# Minibinder mutations against a Mucilaginibacter DNA-binding protein

The target is a DNA-binding protein from Mucilaginibacter.

Target sequence: MTPALKAYIDSWLNEAGQDLLSAQRLREIEPMILDNACFHCQQAIEKYLKAFPIYHGLDIERTHNIIFLLSECANFDPVFATIDPLNINAYAVQGCYPDSNLLPEVEEAKAYYQLALQVRFLVTERVVFA

Starting binder sequence: SERRERYRRAYEAFRESYRLLREGLPDLTPDERIRLADSLMEFYVVRRFGPDADPREILRRARELAEQ

Structure prediction before any mutation:
């Protein structure tokens, strides 16, 4: 693996980590800013799942579809086929859908945060630089 | 008008969320504060504001507030 490719993959992993920090901080506020926290969970998951195929030599996917990205990752490691994505795609960066306003409850936001931690663990455990 | 009211509600949602952020997390580093303020603006103004809005104007006003 070239130093340039490693740096590129590391940038995706770092940006995903920043999204998780944002989600965590938004869930630490009283009252929590739950909808924005879930958005950051989706962003983190998306970035982790993009980094994994790049690590395996594929070009970057230009999609926000978590279900599609999981299927791409599953081609390299079947563990990704076991992940329950919940309704995470609803939090992807979309244009104006005024009537699609999602107002998650505390337990729902917690579930998306745990999903993002699960994805982080699986990706970072498998992306290894020698 | 209806458009002005939607601008006002979007801006107020951002301001309230930013207030909660600043009051609830007083230890935010400057970089964290800017990143989260930009995220709140994107989420409450750009994402939720329909095609009738001028998102650049709303972003400008909210950015000015976040930099205080």
């Amino acid at each position: 693996m070239t130093p340039a490719l490693k740096a590129y993959i590391d940038s995706w992993l770092n940006e995903a980590g920043q999204d998780l920090l944002s989600a965590q901080r938004l869930r630490e506020i009283e009252p929590m800013i739950l909808d924005n926290a879930c958005f950051h969970c989706q962003q983190a998951i998306e970035k982790y799942l993009k980094a994994f195929p790049i690590y395996h030599g594929l070009d970057i996917e230009r999609t926000h579809n978590i279900i599609f990205l999981l299927s791409e990752c599953a081609n390299f490691d079947p563990v990704f086929a076991t992940i329950d994505p919940l309704n995470i795609n609803a939090y992807a960066v979309q244009g104006c859908y005024p009537d699609s306003n999602l107002l998650p409850e505390v337990e729902e936001a917690k579930a998306y945060y745990q999903l993002a931690l699960q994805v982080r663990f699986l990706v970072t455990e498998r992306v290894v630089f020698a | 008008s209806e458009r002005r009211e939607r601008y006002r509600r979007a801006y107020e949602a951002f301001r309230e969320s930013y207030r909660l952020l600043r009051e609830g997390l007083p230890d935010l580093t400057p970089d964290e504060r800017i990143r989260l303020a930009d995220s709140l603006m994107e989420f409450y103004v750009v994402r939720r504001f329909g095609p009738d809005a001028d998102p650049r104007e709303i972003l400008r006003r909210a950015r000015e507030l976040a930099e205080q």

All structures and binding outcomes reported here come from computation, and none from experiment.

## The binder's loop and flanking helices

Design 1, Leu25Gly/Asp27Asn, has weaker predicted binding than the starting sequence, which remains the parent sequence. In the loop between the first two helices, binder Leu25 rests against target Arg25 and Ile29, while Asp27 only grazes that arginine. The variant has no reliable pose. Glycine removes the hydrophobic side chain and loosens the backbone, either of which could account for the decline.

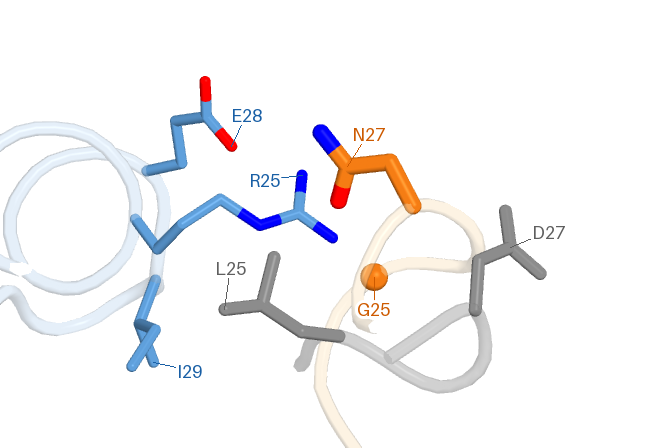
Leu25Gly/Asp27Asn overlaid on the parent pose near target Arg25, Glu28 and Ile29, with old side chains in gray, new ones in orange and target residues in blue. Dashes in these pictures mark polar contacts in a single prediction; the text counts only contacts that most of the models share.

Design 2, Leu21Arg/Arg47Asn, is a much poorer predicted binder and cannot be placed with confidence. In the parent, Leu21 of helix 1 meets target Ile29, and Arg47 of helix 2 lightly touches target Phe39, Ala92, Cys96 and Tyr97. Putting a charge against isoleucine is probably unfavorable, although the shorter side chain at position 47 may also contribute.

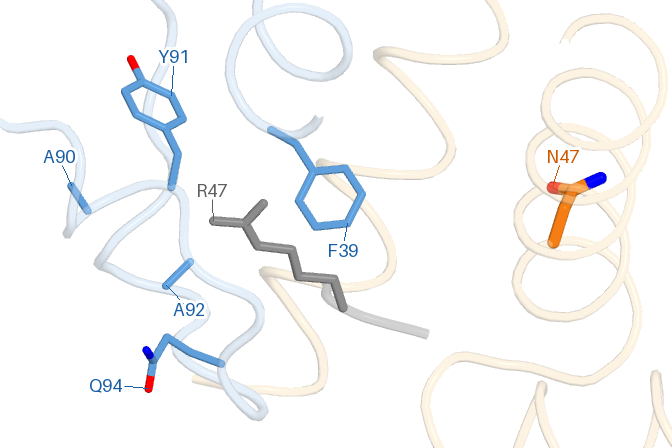
Arg47Asn superimposed on the parent pose, with target Phe39, Tyr91 and Ala92.

With Glu16Arg/Phe43Tyr, design 3, predicted binding is stronger. Position 16 in helix 1 makes no lasting target contact before or after. In helix 2, Tyr43 preserves the phenylalanine's packing against target Asp35, Asn36 and Phe39 and adds a hydrogen bond to Asp35. A hydroxyl suits this partly polar site and is the likelier source of the gain, though the mutations are not separated.

Nearby, binder Ser39 exchanges its hydrogen bonds to target Asn36 and His40 for one to Ser22 and a backbone bond with His40. Target Ile33 gains contact with binder Leu20 and loses it with Leu40. This design becomes the parent sequence.

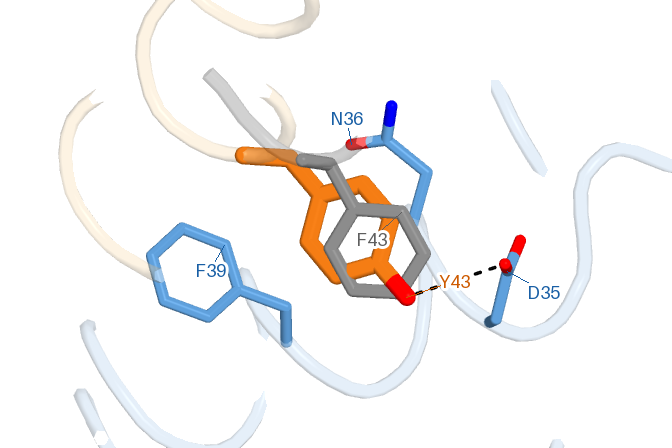
Phe43Tyr beside target Asp35, Asn36 and Phe39.

## Helix 2 and neighboring positions

Predicted binding is far weaker for design 4, Tyr44Phe/Val46Ile, which yields no dependable pose. Both positions lie in helix 2 and make only marginal contact in the parent, Tyr44 with target Ile33 and Asn36, and Val46 with target Val93. These contacts do not explain so large an effect from removing a hydroxyl and adding one carbon.

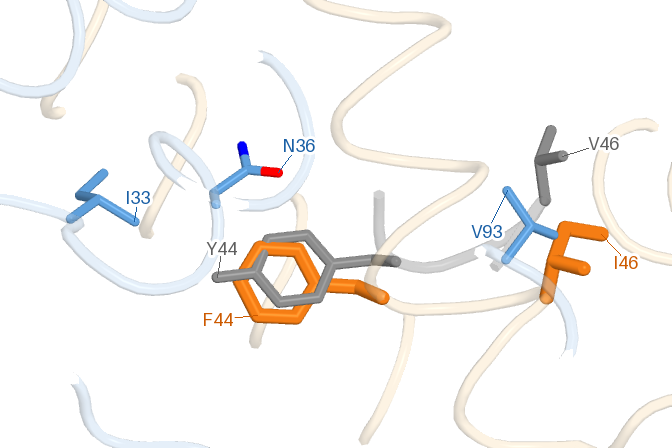
Tyr44Phe/Val46Ile with target Ile33, Asn36 and Val93.

Glu32Ser/Gly50Thr makes design 5 a far poorer predicted binder, with no well-defined placement. Binder Glu32, early in helix 2, forms a salt bridge with target Arg25 that serine cannot reproduce. Gly50, in the loop after that helix, just brushes target Gly95. The lost charge pair may matter, as may a branched residue in a loop that could need glycine's flexibility.

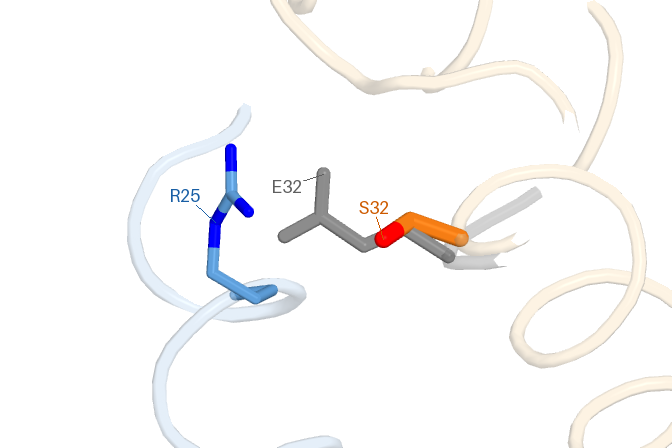
Glu32Ser laid onto the parent pose next to target Arg25.

For design 6, Leu20Ile/Ser39Ile, predicted binding is much weaker and the pose is unresolved. The parent's Leu20, in helix 1, lies against target Pro31 and Ile33. Its Ser39, in helix 2, hydrogen-bonds to target Ser22 and sits against His40, with which it shares a backbone hydrogen bond. Isoleucine has no hydroxyl and probably crowds this polar site, while the altered branching at position 20 may disturb packing.

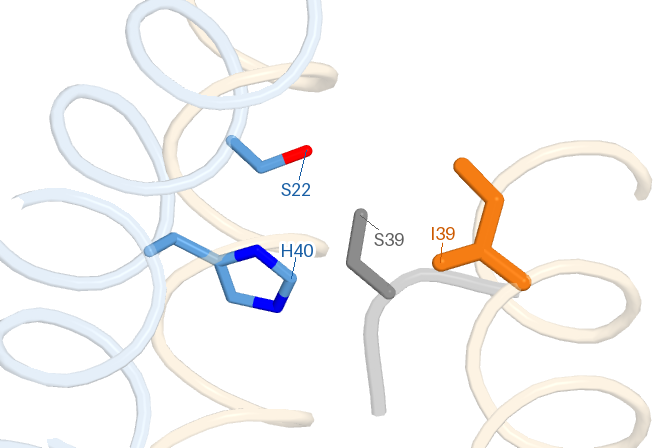
Ser39Ile placed on the parent pose, with target Ser22 and His40.

Design 7 carries Leu25Tyr/Arg47Glu and is a much poorer predicted binder. In the parent, Arg47 now contacts target Phe39 and hydrogen-bonds to the backbone of Ala90, while Leu25 still meets target Arg25 and Ile29. No credible pose emerges for the variant. Glutamate cannot replace arginine as a hydrogen-bond donor and may be repelled by the acidic target, and tyrosine may fit the leucine site badly.

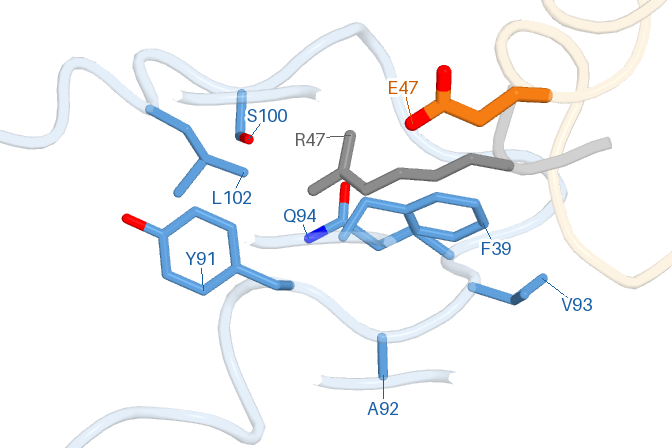
Arg47Glu overlaid on the parent pose near target Phe39, Tyr91, Ala92 and Val93.

## The ends of the helices and the aromatic site

In design 8, Gly24Lys/Arg48Glu, predicted binding is much stronger. At the end of helix 1, Gly24 hardly reaches target Ile29, whereas Lys24 lies against it and hydrogen-bonds to its backbone. Lysine suits such an edge, offering a hydrocarbon stem for packing and an amine for polar partners. At the end of helix 2, Glu48 gives up the arginine's salt bridge to target Asp99 and makes no persistent contact.

The pose also shifts. Binder Leu25, Leu28 and Leu36 gain contacts with target Glu28, Arg25 and Leu26, respectively. Binder Leu20 leaves target Pro31 and Ile33, and Ser39 loses its bond to target Ser22. Lys24 is a plausible cause of the improvement, but Glu48 could help by releasing the earlier pose. Both mutations pass into the parent sequence.

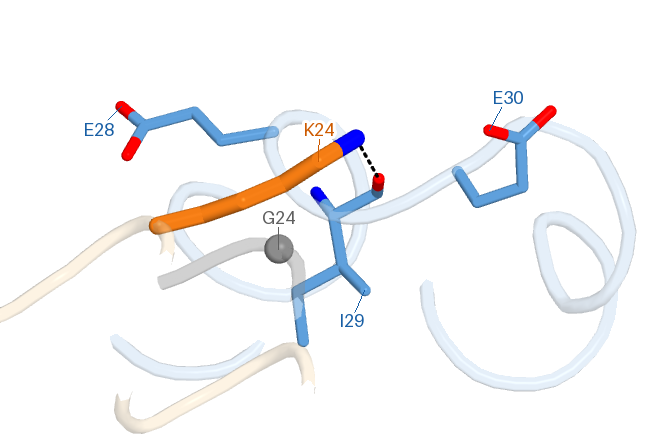
Gly24Lys with target Glu28, Ile29 and Glu30.

Val46Gly/Arg47Gln, design 9, gives far weaker predicted binding and no trustworthy pose. In the shifted parent, both helix 2 residues rest on target Gly95. Glycine removes a packing surface and tends to destabilize helices, while glutamine lacks arginine's reach and charge. Together they probably weaken this end of the interface.

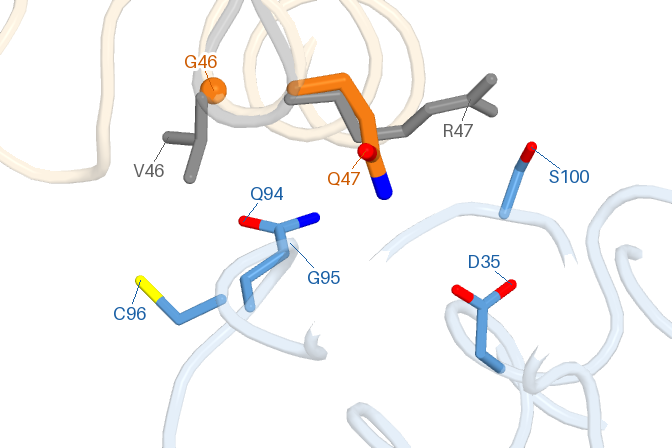
Val46Gly/Arg47Gln superimposed on the parent pose, with target Asp35, Gly95 and Cys96.

Design 10, Leu25Arg/Tyr43Lys, is a far poorer predicted binder whose position on the target is uncertain. The parent's Tyr43 contacts target Ile33, Asp35, Asn36 and Gly95 and hydrogen-bonds to Asp35, while Leu25 lies against target Arg25 and Glu28. Lysine could pair with the aspartate but lacks the ring's broad surface. The new binder arginine may also be repelled by target Arg25.

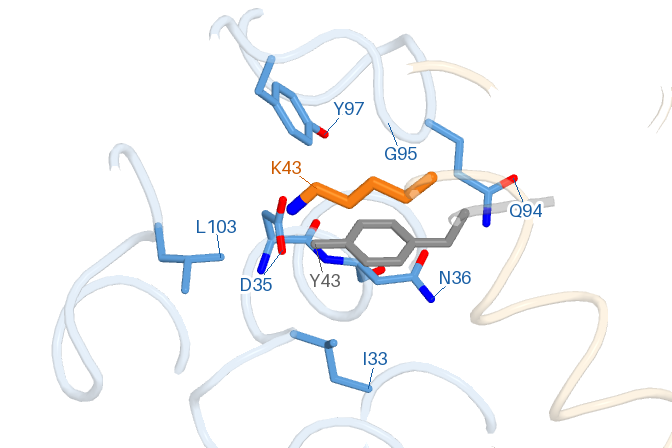
Tyr43Lys laid onto the parent pose among target Ile33, Asp35, Asn36 and Gly95.

Predicted binding is much weaker with Leu21Tyr/Tyr43Asp in design 11, which also lacks a reliable pose. Aspartate removes the ring at position 43 and would bring a negative charge close to target Asp35. Tyrosine at position 21 may be a poor shape match for target Ile29, which the leucine contacts. Neither effect is isolated.

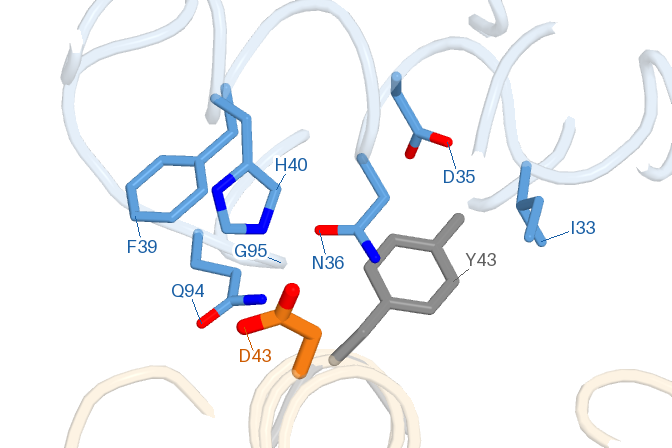
Tyr43Asp placed on the parent pose near target Ile33, Asp35, Asn36 and Phe39.

## The middle of helix 2

Design 12, Arg35Lys/Ala37Gly, is a better predicted binder. Binder Arg35 forms a salt bridge with target Glu15 and touches Gln18, but Lys35 holds no consistent contact. Position 37 has none as either alanine or glycine. The mutated side chains therefore offer no direct explanation.

The gain may instead come from another shift in pose. Binder Ser39 recovers its hydrogen bond to target Ser22 and makes a backbone bond with His40, and binder Leu40 settles against target Leu26. In exchange, Lys24 loses its bond to the target Ile29 backbone, and Leu25 and Leu28 lose their packing with target Glu28 and Arg25, respectively. This design is carried forward as the parent sequence.

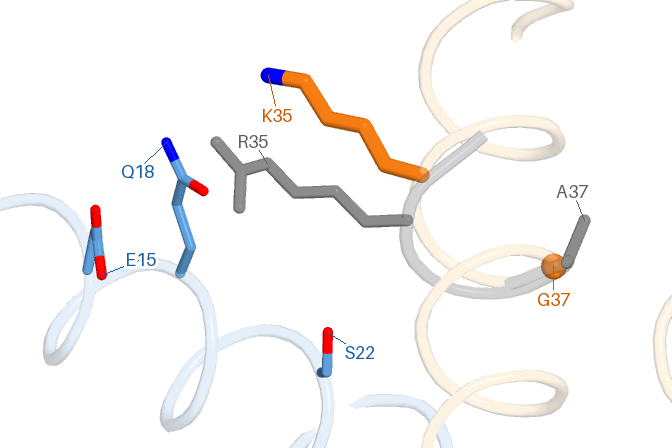
Arg35Lys/Ala37Gly with target Glu15, Gln18 and Ser22.

With Leu36Glu/Tyr43His, design 13, predicted binding is far weaker and no convincing pose is found. Binder Leu36 sits against target Ser22, Arg25 and Leu26, where a partly buried carboxylate is probably costly despite the nearby arginine. Tyr43 now contacts target Asp35, Asn36, Phe39 and Cys96. The smaller histidine ring may neither fill that site nor preserve the hydrogen bond to Asp35.

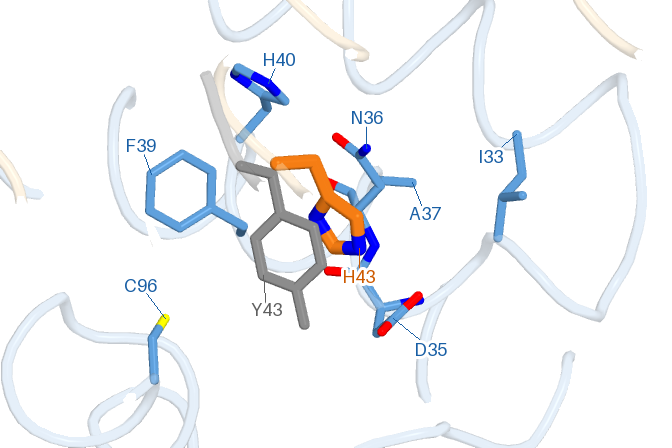
Tyr43His overlaid on the parent pose, with target Asp35, Asn36, Phe39 and Cys96.

## The patches around target Asp35 and Ile29

Ser17Trp/Arg47Leu leaves design 14 a much poorer predicted binder. In helix 1, Trp17 packs against target Ile33, which serine only skims, but binder Leu20 and Leu21 lose target Glu30 and Ile29, respectively. Leu47 retains the arginine's contact with target Cys96 without its salt bridge to Asp35. The bulky tryptophan may displace helix 1, adding to the probable cost of the missing charge pair.

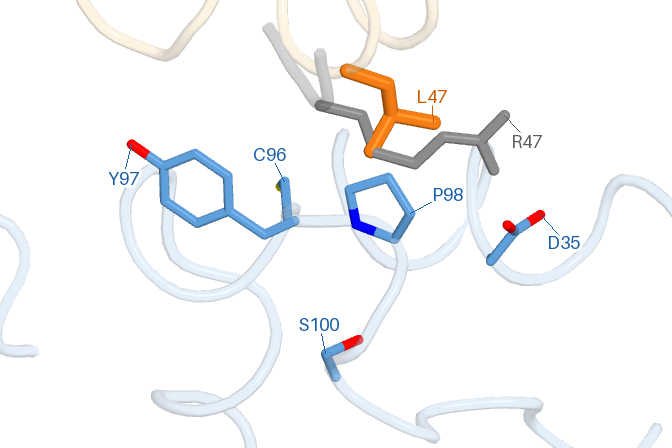
Arg47Leu beside target Asp35, Cys96 and Tyr97.

Predicted binding is weaker for design 15, Arg16Pro/Leu28Pro. Binder Arg16 rests on target Met32 in this parent, and proline loses that contact. Loop position 28 only grazes target Arg25 in either form. That arginine gains a backbone hydrogen bond with binder Pro26, plus packing and a salt bridge with Glu32. However, binder Leu20 and Lys24 lose their contacts with target Glu30, and Lys24 also leaves Ile29. Proline within helix 1 plausibly distorts this face enough to outweigh the gains.

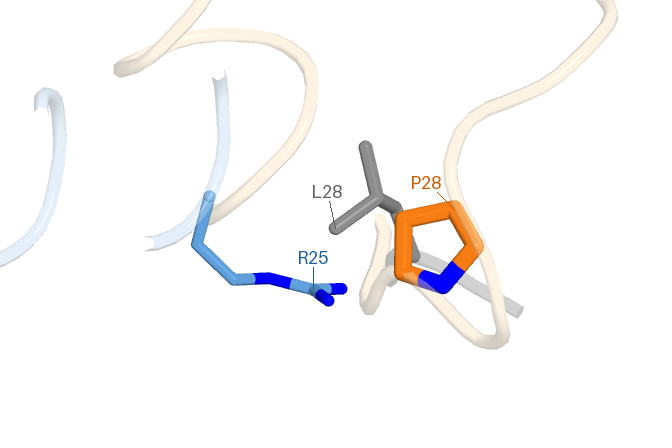
Leu28Pro next to target Arg25.

Design 16, Tyr43Phe/Arg47Val, shows much weaker predicted binding. Phe43 still packs against target Asp35, Asn36 and Phe39 but loses Cys96 and the hydrogen bond to Asp35. Val47 forms no salt bridge and only brushes target Cys96, Tyr97 and Pro98, while binder Val46 moves from target Val93 to Cys96. Target Asp35 thus loses both polar partners, a likely reason for the decline.

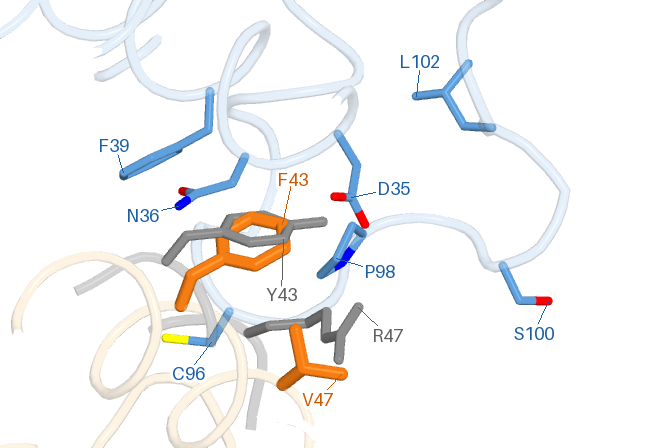
Tyr43Phe/Arg47Val with target Asp35, Asn36, Phe39 and Cys96.

Design 17, Leu28Phe/Leu36Ile, is a far poorer predicted binder. Phe28 reaches target Ile29, but binder Leu25 loses both that residue and target Arg25, and Lys24 loses its salt bridge to target Glu30. Of the leucine's partners, Ile36 keeps target Arg25 but not Ser22 or Leu26. The ring may compete with Leu25, while isoleucine's branching near the backbone appears to fit the site less well.

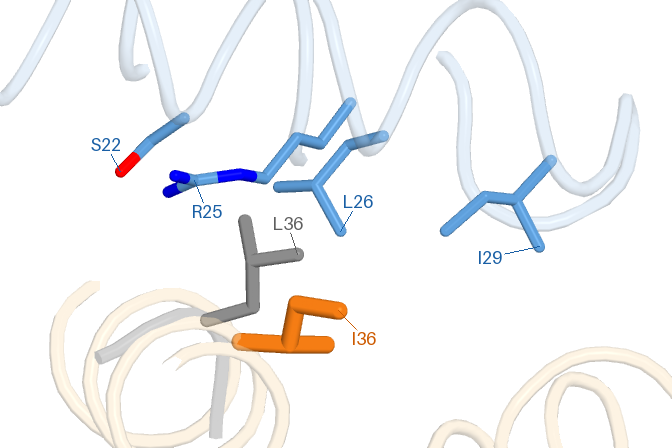
Leu36Ile with target Ser22, Arg25, Leu26 and Ile29.

## What the target favors

The best design overall is design 12, which carries Glu16Arg/Gly24Lys/Arg35Lys/Ala37Gly/Phe43Tyr/Arg48Glu. Its predicted binding is much stronger than that of the starting sequence, and its interface is modelled with confidence.

Final binder sequence: SERRERYRRAYEAFRRSYRLLREKLPDLTPDERIKLGDSLMEYYVVREFGPDADPREILRRARELAEQ

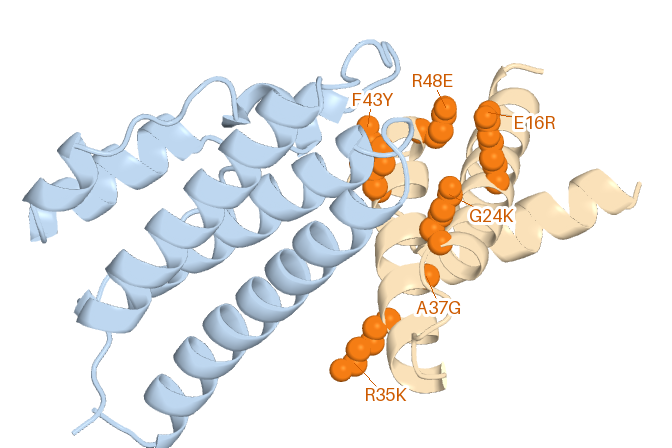
The final complex, with the target in pale blue, the binder in pale orange and side chains that differ from the start as orange spheres.

Because every design changes two residues, the preferences at individual positions are inferences. The predictions favor leucines at binder positions 21, 25, 36 and 40, covering the target patch formed by Ser22, Arg25, Leu26 and Ile29. Long side chains line its edge, with binder Lys24 lying on target Ile29 and pairing with Glu30, and binder Arg16 and Leu20 meeting target Met32.

Along helix 2, the predictions favor a small hydroxyl side chain at position 39, facing target Ser22 and His40. They also favor tyrosine at 43 and arginine at 47, which combine packing with polar bonds to target Asp35. Every design that replaces either Tyr43 or Arg47 is a much poorer predicted binder. Binder Val46 adds hydrophobic contact with target Phe39 and Val93.

The changes to avoid, on these predictions, are charged or differently shaped residues at the core leucines, bulky rings at positions 17 and 28, proline in helix 1, and loss of the polar partners of target Asp35. Salt bridges at binder positions 35 and 48 appear dispensable, and a new contact seems to help little when it disrupts the packing around target Ile29.